Interviewer: How does an antibody cover exposed hydrophobic side chains when charges of both signs lie around them? That is the problem at this site on a bacterial DUF6883 domain-containing protein.

The target sequence is: MKLPKDAVISQDKLLRYLLLPREENDKARFLALAGYTLANWEVLEYDLRQLIAKREVSGVEASPFGTKYEVRGSLTGPNGKVLHVVTVWIKLEATGETRFVTLFPDREVAR

The starting Fv is: VH: QITLKESGPTLVKPTQTLTLTCTFSGFSISSSYVAASWIRQPPGKALEWLASIASSDKKFYNPSLKSRLTVTKDTSKNQVVLTMTNMDPVDTATYYCARVGYIGFDYWGQGTLVTVSS VL: DIQMTQSPSSLSTSVGDRVTITCRASQDIEDFLAWYQQKPGKAPKLLIYDNYKLQSGVASRFSGSGSGTDFTFTISSLQPEDVATYFCQQQYRSTVTFGQGTKLEIK

Here is the predicted structure of the unmutated complex.
Amino acid sequence: MKLPKDAVISQDKLLRYLLLPREENDKARFLALAGYTLANWEVLEYDLRQLIAKREVSGVEASPFGTKYEVRGSLTGPNGKVLHVVTVWIKLEATGETRFVTLFPDREVAR
Amino acid sequence: QITLKESGPTLVKPTQTLTLTCTFSGFSISSSYVAASWIRQPPGKALEWLASIASSDKKFYNPSLKSRLTVTKDTSKNQVVLTMTNMDPVDTATYYCARVGYIGFDYWGQGTLVTVSS
Amino acid sequence: DIQMTQSPSSLSTSVGDRVTITCRASQDIEDFLAWYQQKPGKAPKLLIYDNYKLQSGVASRFSGSGSGTDFTFTISSLQPEDVATYFCQQQYRSTVTFGQGTKLEIK
């Protein structure tokens, strides 16, 4: 199965969480390896949409607050480097909306 | 305006079964996106999640208490019901029902104190 | 099991002061964190959801931040009506756990 095309990717999630430059933000450092920054955040949004358009759900976990889905794939960043990621999405119990939660390195794939 | 109200006994003897009812007002629990939870708080202690029931009727239970808990819906009465078996004095607490929100519990009942005592 | 450890357990400070309360999760819980205020004899009130988002009707002096396993709740300028106990809550997996609470008082 694939996630819906209209899954929500919050601008705040990208700007205030994933790409925020702080000393303790391992996700921002990881994404920066491929050239993703606050300045080009729209590229990350686009690439995440392309990933769920091309890749099927690889994991499912139900919870009281919704169903979480994992989608594994590759991001080719603005500098041409490839990141292998697990992206996490949730279909919310309260609204039925599917939205982006987070991503992390896919450790099952050699870098 | 959405409100939730807990009802049931306030005094229960050890070994008895507790049944609590949460009545929703201002919203229908038969709607596609309504889920409810039960949370308790012993006097002066932390909150403890007990059970949740999703709009699809899927149920989730605290693993440490699962064998004692049942959560159900009665859509005709707009109610969610919790049953907890084999009550013990350590189960003395205020019992809350709450609506599952976007993230977190966005509406809470006032709570009902249940005392378990000989 | 995901454990939530709050710090400090109690805090006494003055009106107008900045208040900081922390929660540490025993594993990465992403943004699946909420903060609650509870006044004596009352049900908890949701203040912050999704780690940093302000619930509708909540004053802007309240905020949440953090990353990984370390989360921070801040009151930018303490008001008299903010005397309460504050709890964090995680919902990352199929279970829910709460922090043990931080009792906030005014000197």

Designer: Every structure and outcome here is computed, and none is a laboratory measurement. H: and L: mark the binder's heavy and light chains, each numbered sequentially; target residues have no prefix. Each step is compared with the parent, the best design so far.

Interviewer: What does H:S52Y do in CDR-H2?

Designer: It scores far below the parent. Serine rests against P64, while the tyrosine variant has no reliable predicted pose. The ring may simply not fit.

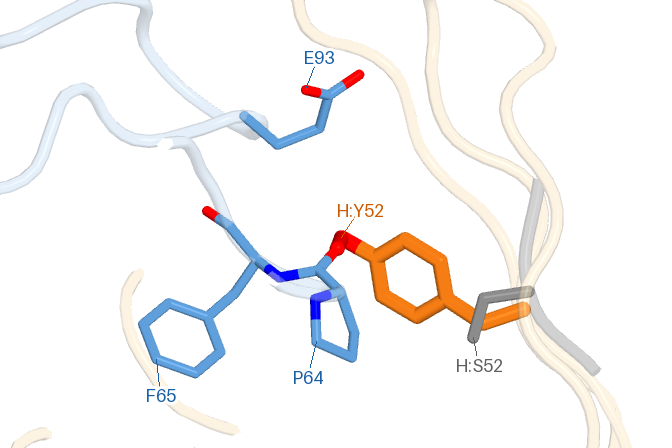
H:S52Y near P64, F65 and E93, with the old side chain gray, the new one orange and target residues blue. Throughout, dashed lines are the polar contacts of just the one model drawn; the discussion ignores those that don't recur across predictions.

Interviewer: And H:I103L in CDR-H3 with L:R93G in CDR-L3?

Designer: Predicted affinity increases, making this the parent. Leucine reaches L92, where isoleucine had no steady contact. Glycine gives up arginine's salt bridge to E61 and only skims the target. Added hydrophobic contact may outweigh that loss, but neither replacement is tested alone.

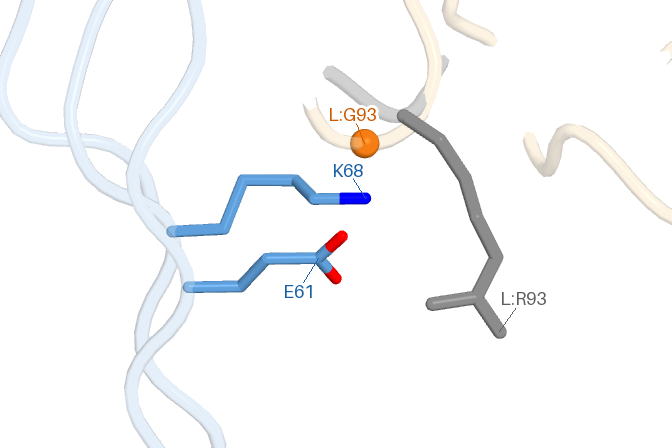
L:R93G beside E61 and K68.

Interviewer: What about H:S55R in CDR-H2?

Designer: It is predicted to be harmless but no better, so serine stays. Arginine still hydrogen-bonds to E93 and adds contact with A94, while H:Y33 loses A94, T95 and G96. The gains and losses may cancel.

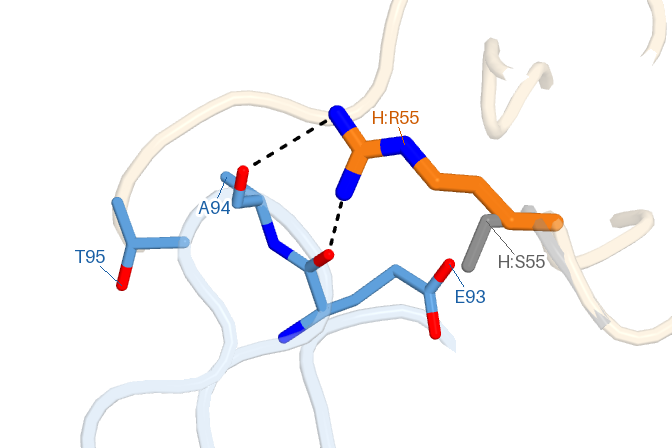
H:S55R near E93, A94 and T95.

Interviewer: Suppose H:K58M and H:F60K in CDR-H2 accompany H:Y102R in CDR-H3.

Designer: Predicted affinity decreases sharply, and no dependable pose emerges. In the parent, H:K58 touches A62, H:F60 covers A62 through P64, and H:Y102 meets L92 and R99. Removing both rings and putting a positive charge near R99 could each contribute.

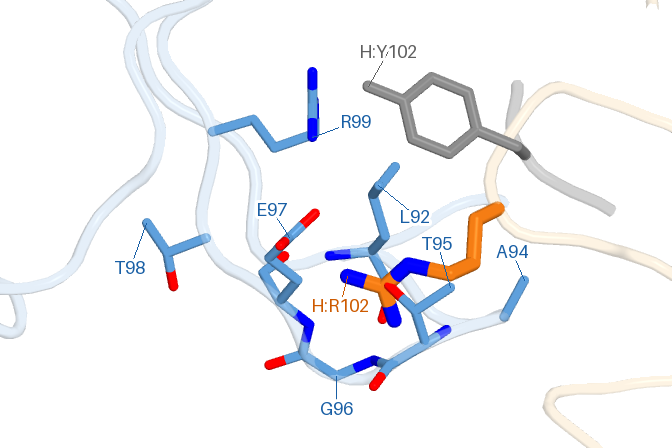
H:Y102R laid onto the parent's pose, near L92, T95 and R99.

Interviewer: How does L:D31S fare in CDR-L1?

Designer: It scores above the parent and is kept. Serine retains contact with Y17 but drops aspartate's salt bridge to K13, while L:Y52 gains a hydrogen bond to D12. A small neutral residue may let the neighboring loop settle better.

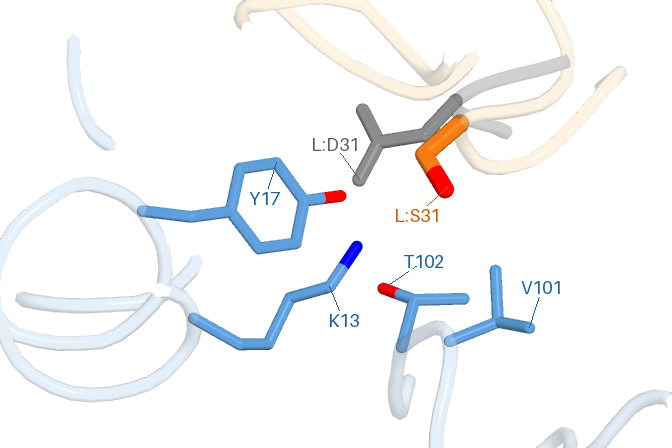
L:D31S beside K13 and Y17.

Interviewer: And L:D50G in CDR-L2?

Designer: That is expected to hurt, so aspartate stays. Glycine loses the K13 salt bridge and makes no steady contact. A new bridge between L:K53 and D12 apparently fails to compensate.

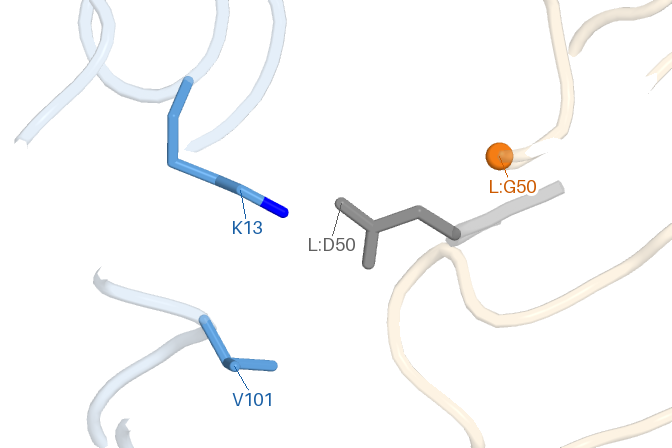
L:D50G near K13 and V101.

Interviewer: What happens with H:G101F in CDR-H3?

Designer: It is predicted to impair binding. Glycine only brushes F65 and A94. Phenylalanine leans on A94, but H:Y102 loses its packing against R99, and L:Y52 its bond to D12. Accommodating the ring may shift the interface.

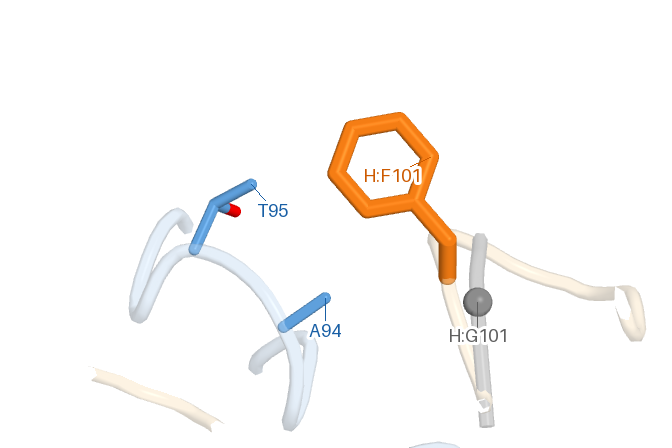
H:G101F beside A94 and T95.

Interviewer: How about H:L103Y with L:D50E?

Designer: The pair scores below the parent. Tyrosine still meets L92 and glutamate still bridges to K13, but L:S31 loses Y17 and L:F32 loses V88. Either longer side chain might nudge the light chain out of position.

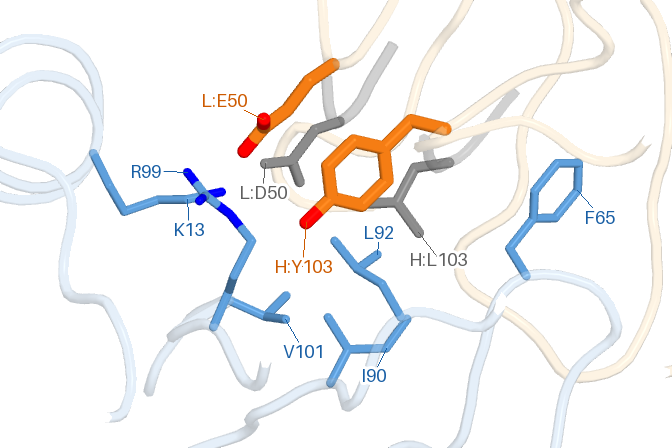
H:L103Y and L:D50E near K13, F65, I90 and L92.

Interviewer: What does L:Y92S do in CDR-L3?

Designer: It is expected to help, and it joins the parent. Tyrosine only grazes K68, whereas serine hydrogen-bonds to it through both backbone and side chain. The smaller residue probably lets the loop approach more closely.

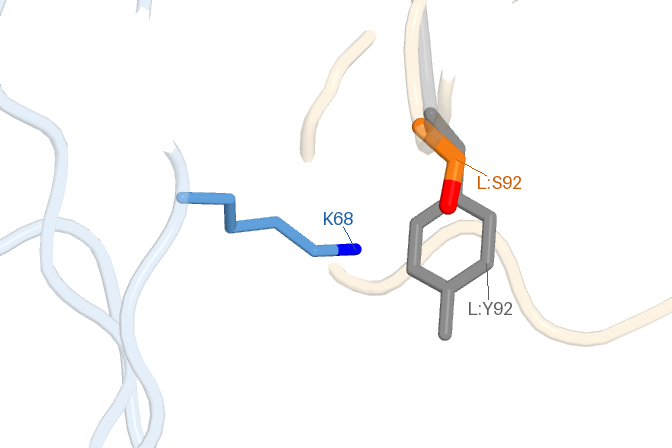
L:Y92S beside K68.

Interviewer: And H:S52K together with L:F32M in CDR-L1?

Designer: They are predicted to be very harmful. Lysine keeps the P64 contact, bonds to its backbone and forms a salt bridge with E93. Methionine, however, retains only V101 from phenylalanine's contacts with K68, V88 and V101. The bridges from L:E30 to K68 and L:D50 to K13 also disappear. Light-chain losses seem to dominate, though either replacement could cause them.

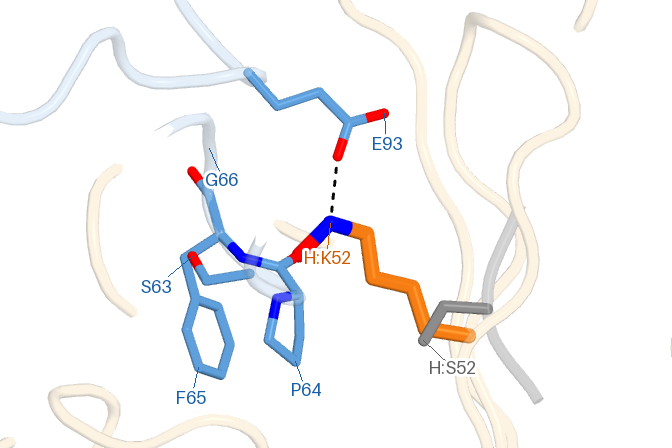
H:S52K near P64, F65 and E93.

Interviewer: What about H:F60N with L:Q91W in CDR-L3?

Designer: Predicted affinity decreases. Tryptophan keeps F65 and adds I90 and a backbone bond to K68, but asparagine hardly reaches the A62 to P64 stretch that phenylalanine covered. L:E30 also trades K68 for K27. Lost aromatic cover is a plausible cause, but it is not isolated.

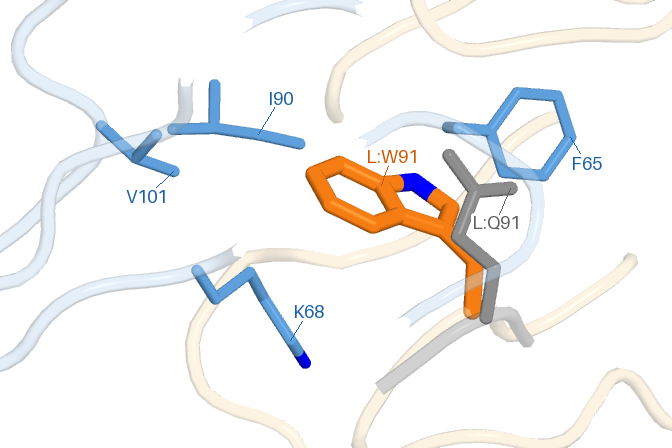
L:Q91W among F65, K68, I90 and V101.

Interviewer: How does L:E30L do in CDR-L1?

Designer: It scores level with the parent and is not adopted. Glutamate bridges to K68 but sits near the negative E70. Leucine gives up both attraction and repulsion, keeps T102 and F104, and adds V88, apparently an even exchange.

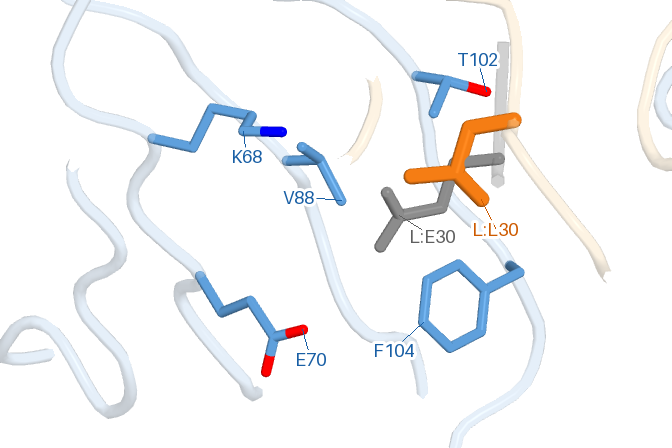
L:E30L near K68, E70, V88 and F104.

Interviewer: Suppose CDR-L3 takes L:Q91S, L:S92V and L:V96I.

Designer: The trio is predicted to improve binding and is carried forward. L:S91 still touches F65, and L:V92 keeps the backbone bond to K68 while losing the side-chain one. L:I96 sits against P64 and F65, which valine scarcely reached, and H:L103 now meets F65 too. A snugger enclosure of that ring may explain the shared gain.

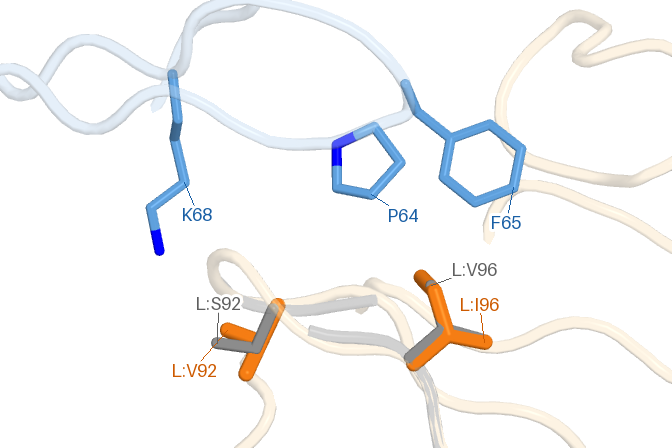
L:S92V and L:V96I around P64, F65 and K68.

Interviewer: And H:G104V in CDR-H3?

Designer: It scores far below the parent. Both residues only graze F65, so local contacts explain little, although L:E30 loses its K68 bridge. The loop may need a shape that glycine allows and branched valine resists.

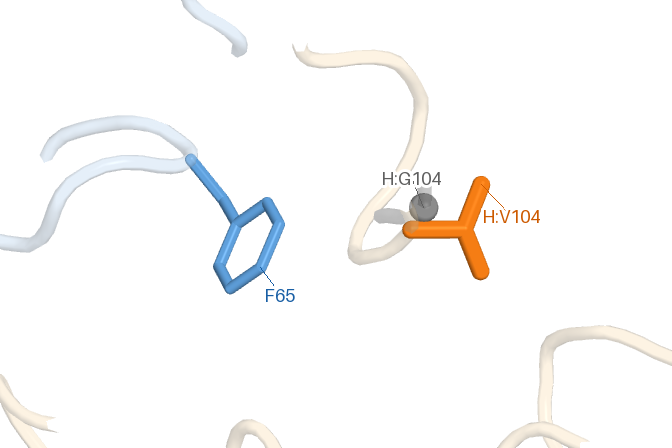
H:G104V beside F65.

Interviewer: What about L:Q89G with L:I96W, both in CDR-L3?

Designer: They are expected to hurt badly. Glycine loses glutamine's faint contact with F65, while tryptophan meets P64 and F65 as isoleucine did. Elsewhere, L:E30 loses F104 and L:Y52 its D12 bond. Crowding by tryptophan or lost loop support could be responsible.

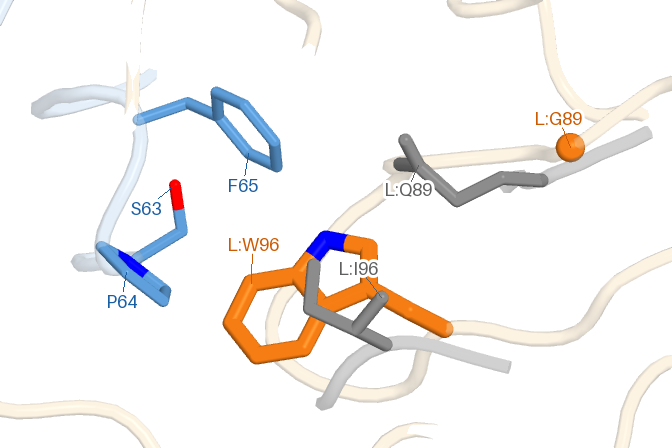
L:I96W and L:Q89G near S63, P64 and F65.

Interviewer: What does L:E30D do?

Designer: It is predicted to be harmful. Aspartate keeps the K68 bridge and escapes E70, but touches T102 instead of F104. Since leucine reached F104 and was tolerated, reach may matter more than charge.

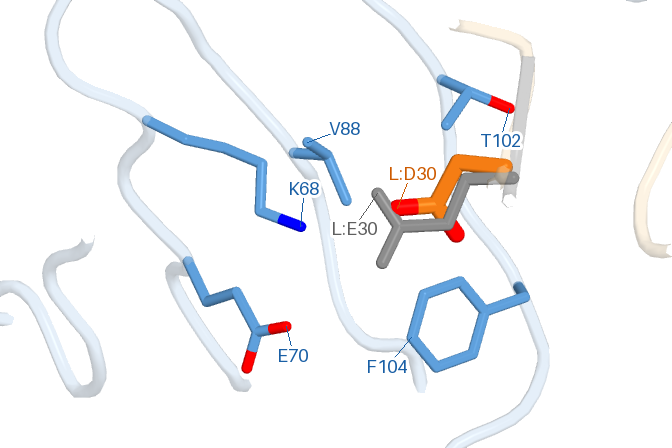
L:E30D near K68, T102 and F104.

Interviewer: And L:E30A with L:S94G in CDR-L3?

Designer: Predicted affinity decreases steeply. Alanine touches T102 but loses both K68 and F104. Glycine, like serine, merely skims E61 through P64. This fits the argument about reach, though a looser CDR-L3 may contribute.

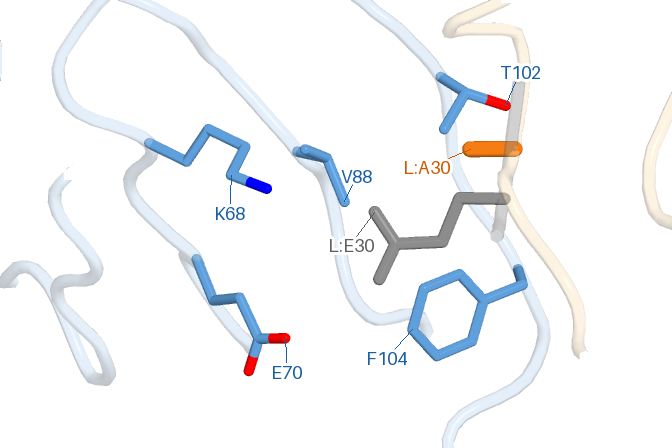
L:E30A near K68, T102 and F104.

Interviewer: How does H:Y102E fare?

Designer: Predicted affinity is about unchanged, so tyrosine stays. Glutamate keeps L92, adds T95, and exchanges tyrosine's packing and hydrogen bond with R99 for a salt bridge. Either way of engaging that arginine seems adequate.

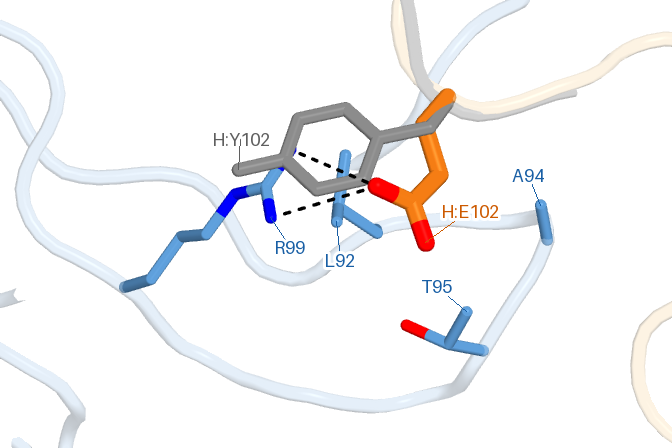
H:Y102E beside L92, T95 and R99.

Interviewer: Which design comes out best overall?

Designer: The one carrying H:I103L, L:D31S, L:Q91S, L:Y92V, L:R93G and L:V96I, which scores far above the start and has a confidently predicted interface.

Its sequence is: VH: QITLKESGPTLVKPTQTLTLTCTFSGFSISSSYVAASWIRQPPGKALEWLASIASSDKKFYNPSLKSRLTVTKDTSKNQVVLTMTNMDPVDTATYYCARVGYLGFDYWGQGTLVTVSS VL: DIQMTQSPSSLSTSVGDRVTITCRASQDIESFLAWYQQKPGKAPKLLIYDNYKLQSGVASRFSGSGSGTDFTFTISSLQPEDVATYFCQQSVGSTITFGQGTKLEIK

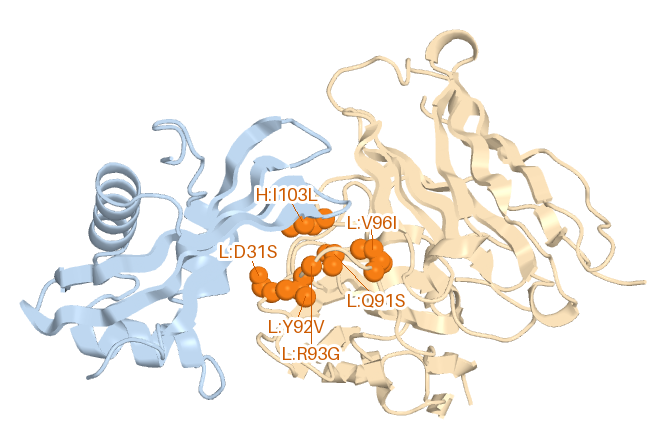
The final complex, with the target pale blue, the binder pale orange and side chains that differ from the start as orange spheres.

Interviewer: What does this target want from a binder?

Designer: The predictions favor a close hydrophobic fit around P64, F65 and L92, with medium aliphatic side chains at H:103 and L:96 alongside H:V100 and H:F105. They also favor retaining the rings of H:F60 and L:F32, although those are only replaced in combinations.

Among the polar contacts, they favor aspartate at L:50 for K13, a compact residue at L:92 whose backbone can bond to K68, and serine over aspartate at L:31. H:55 can bond to E93 as serine or arginine, and H:102 can engage R99 as tyrosine or glutamate. L:30 does best when it reaches F104, as glutamate and leucine do.

They argue against bulk at H:52, against enlarging H:G101 or H:G104, and against shortening L:30. A new contact is a poor guide by itself, since several variants gain one, lose others across the interface, and score below the parent.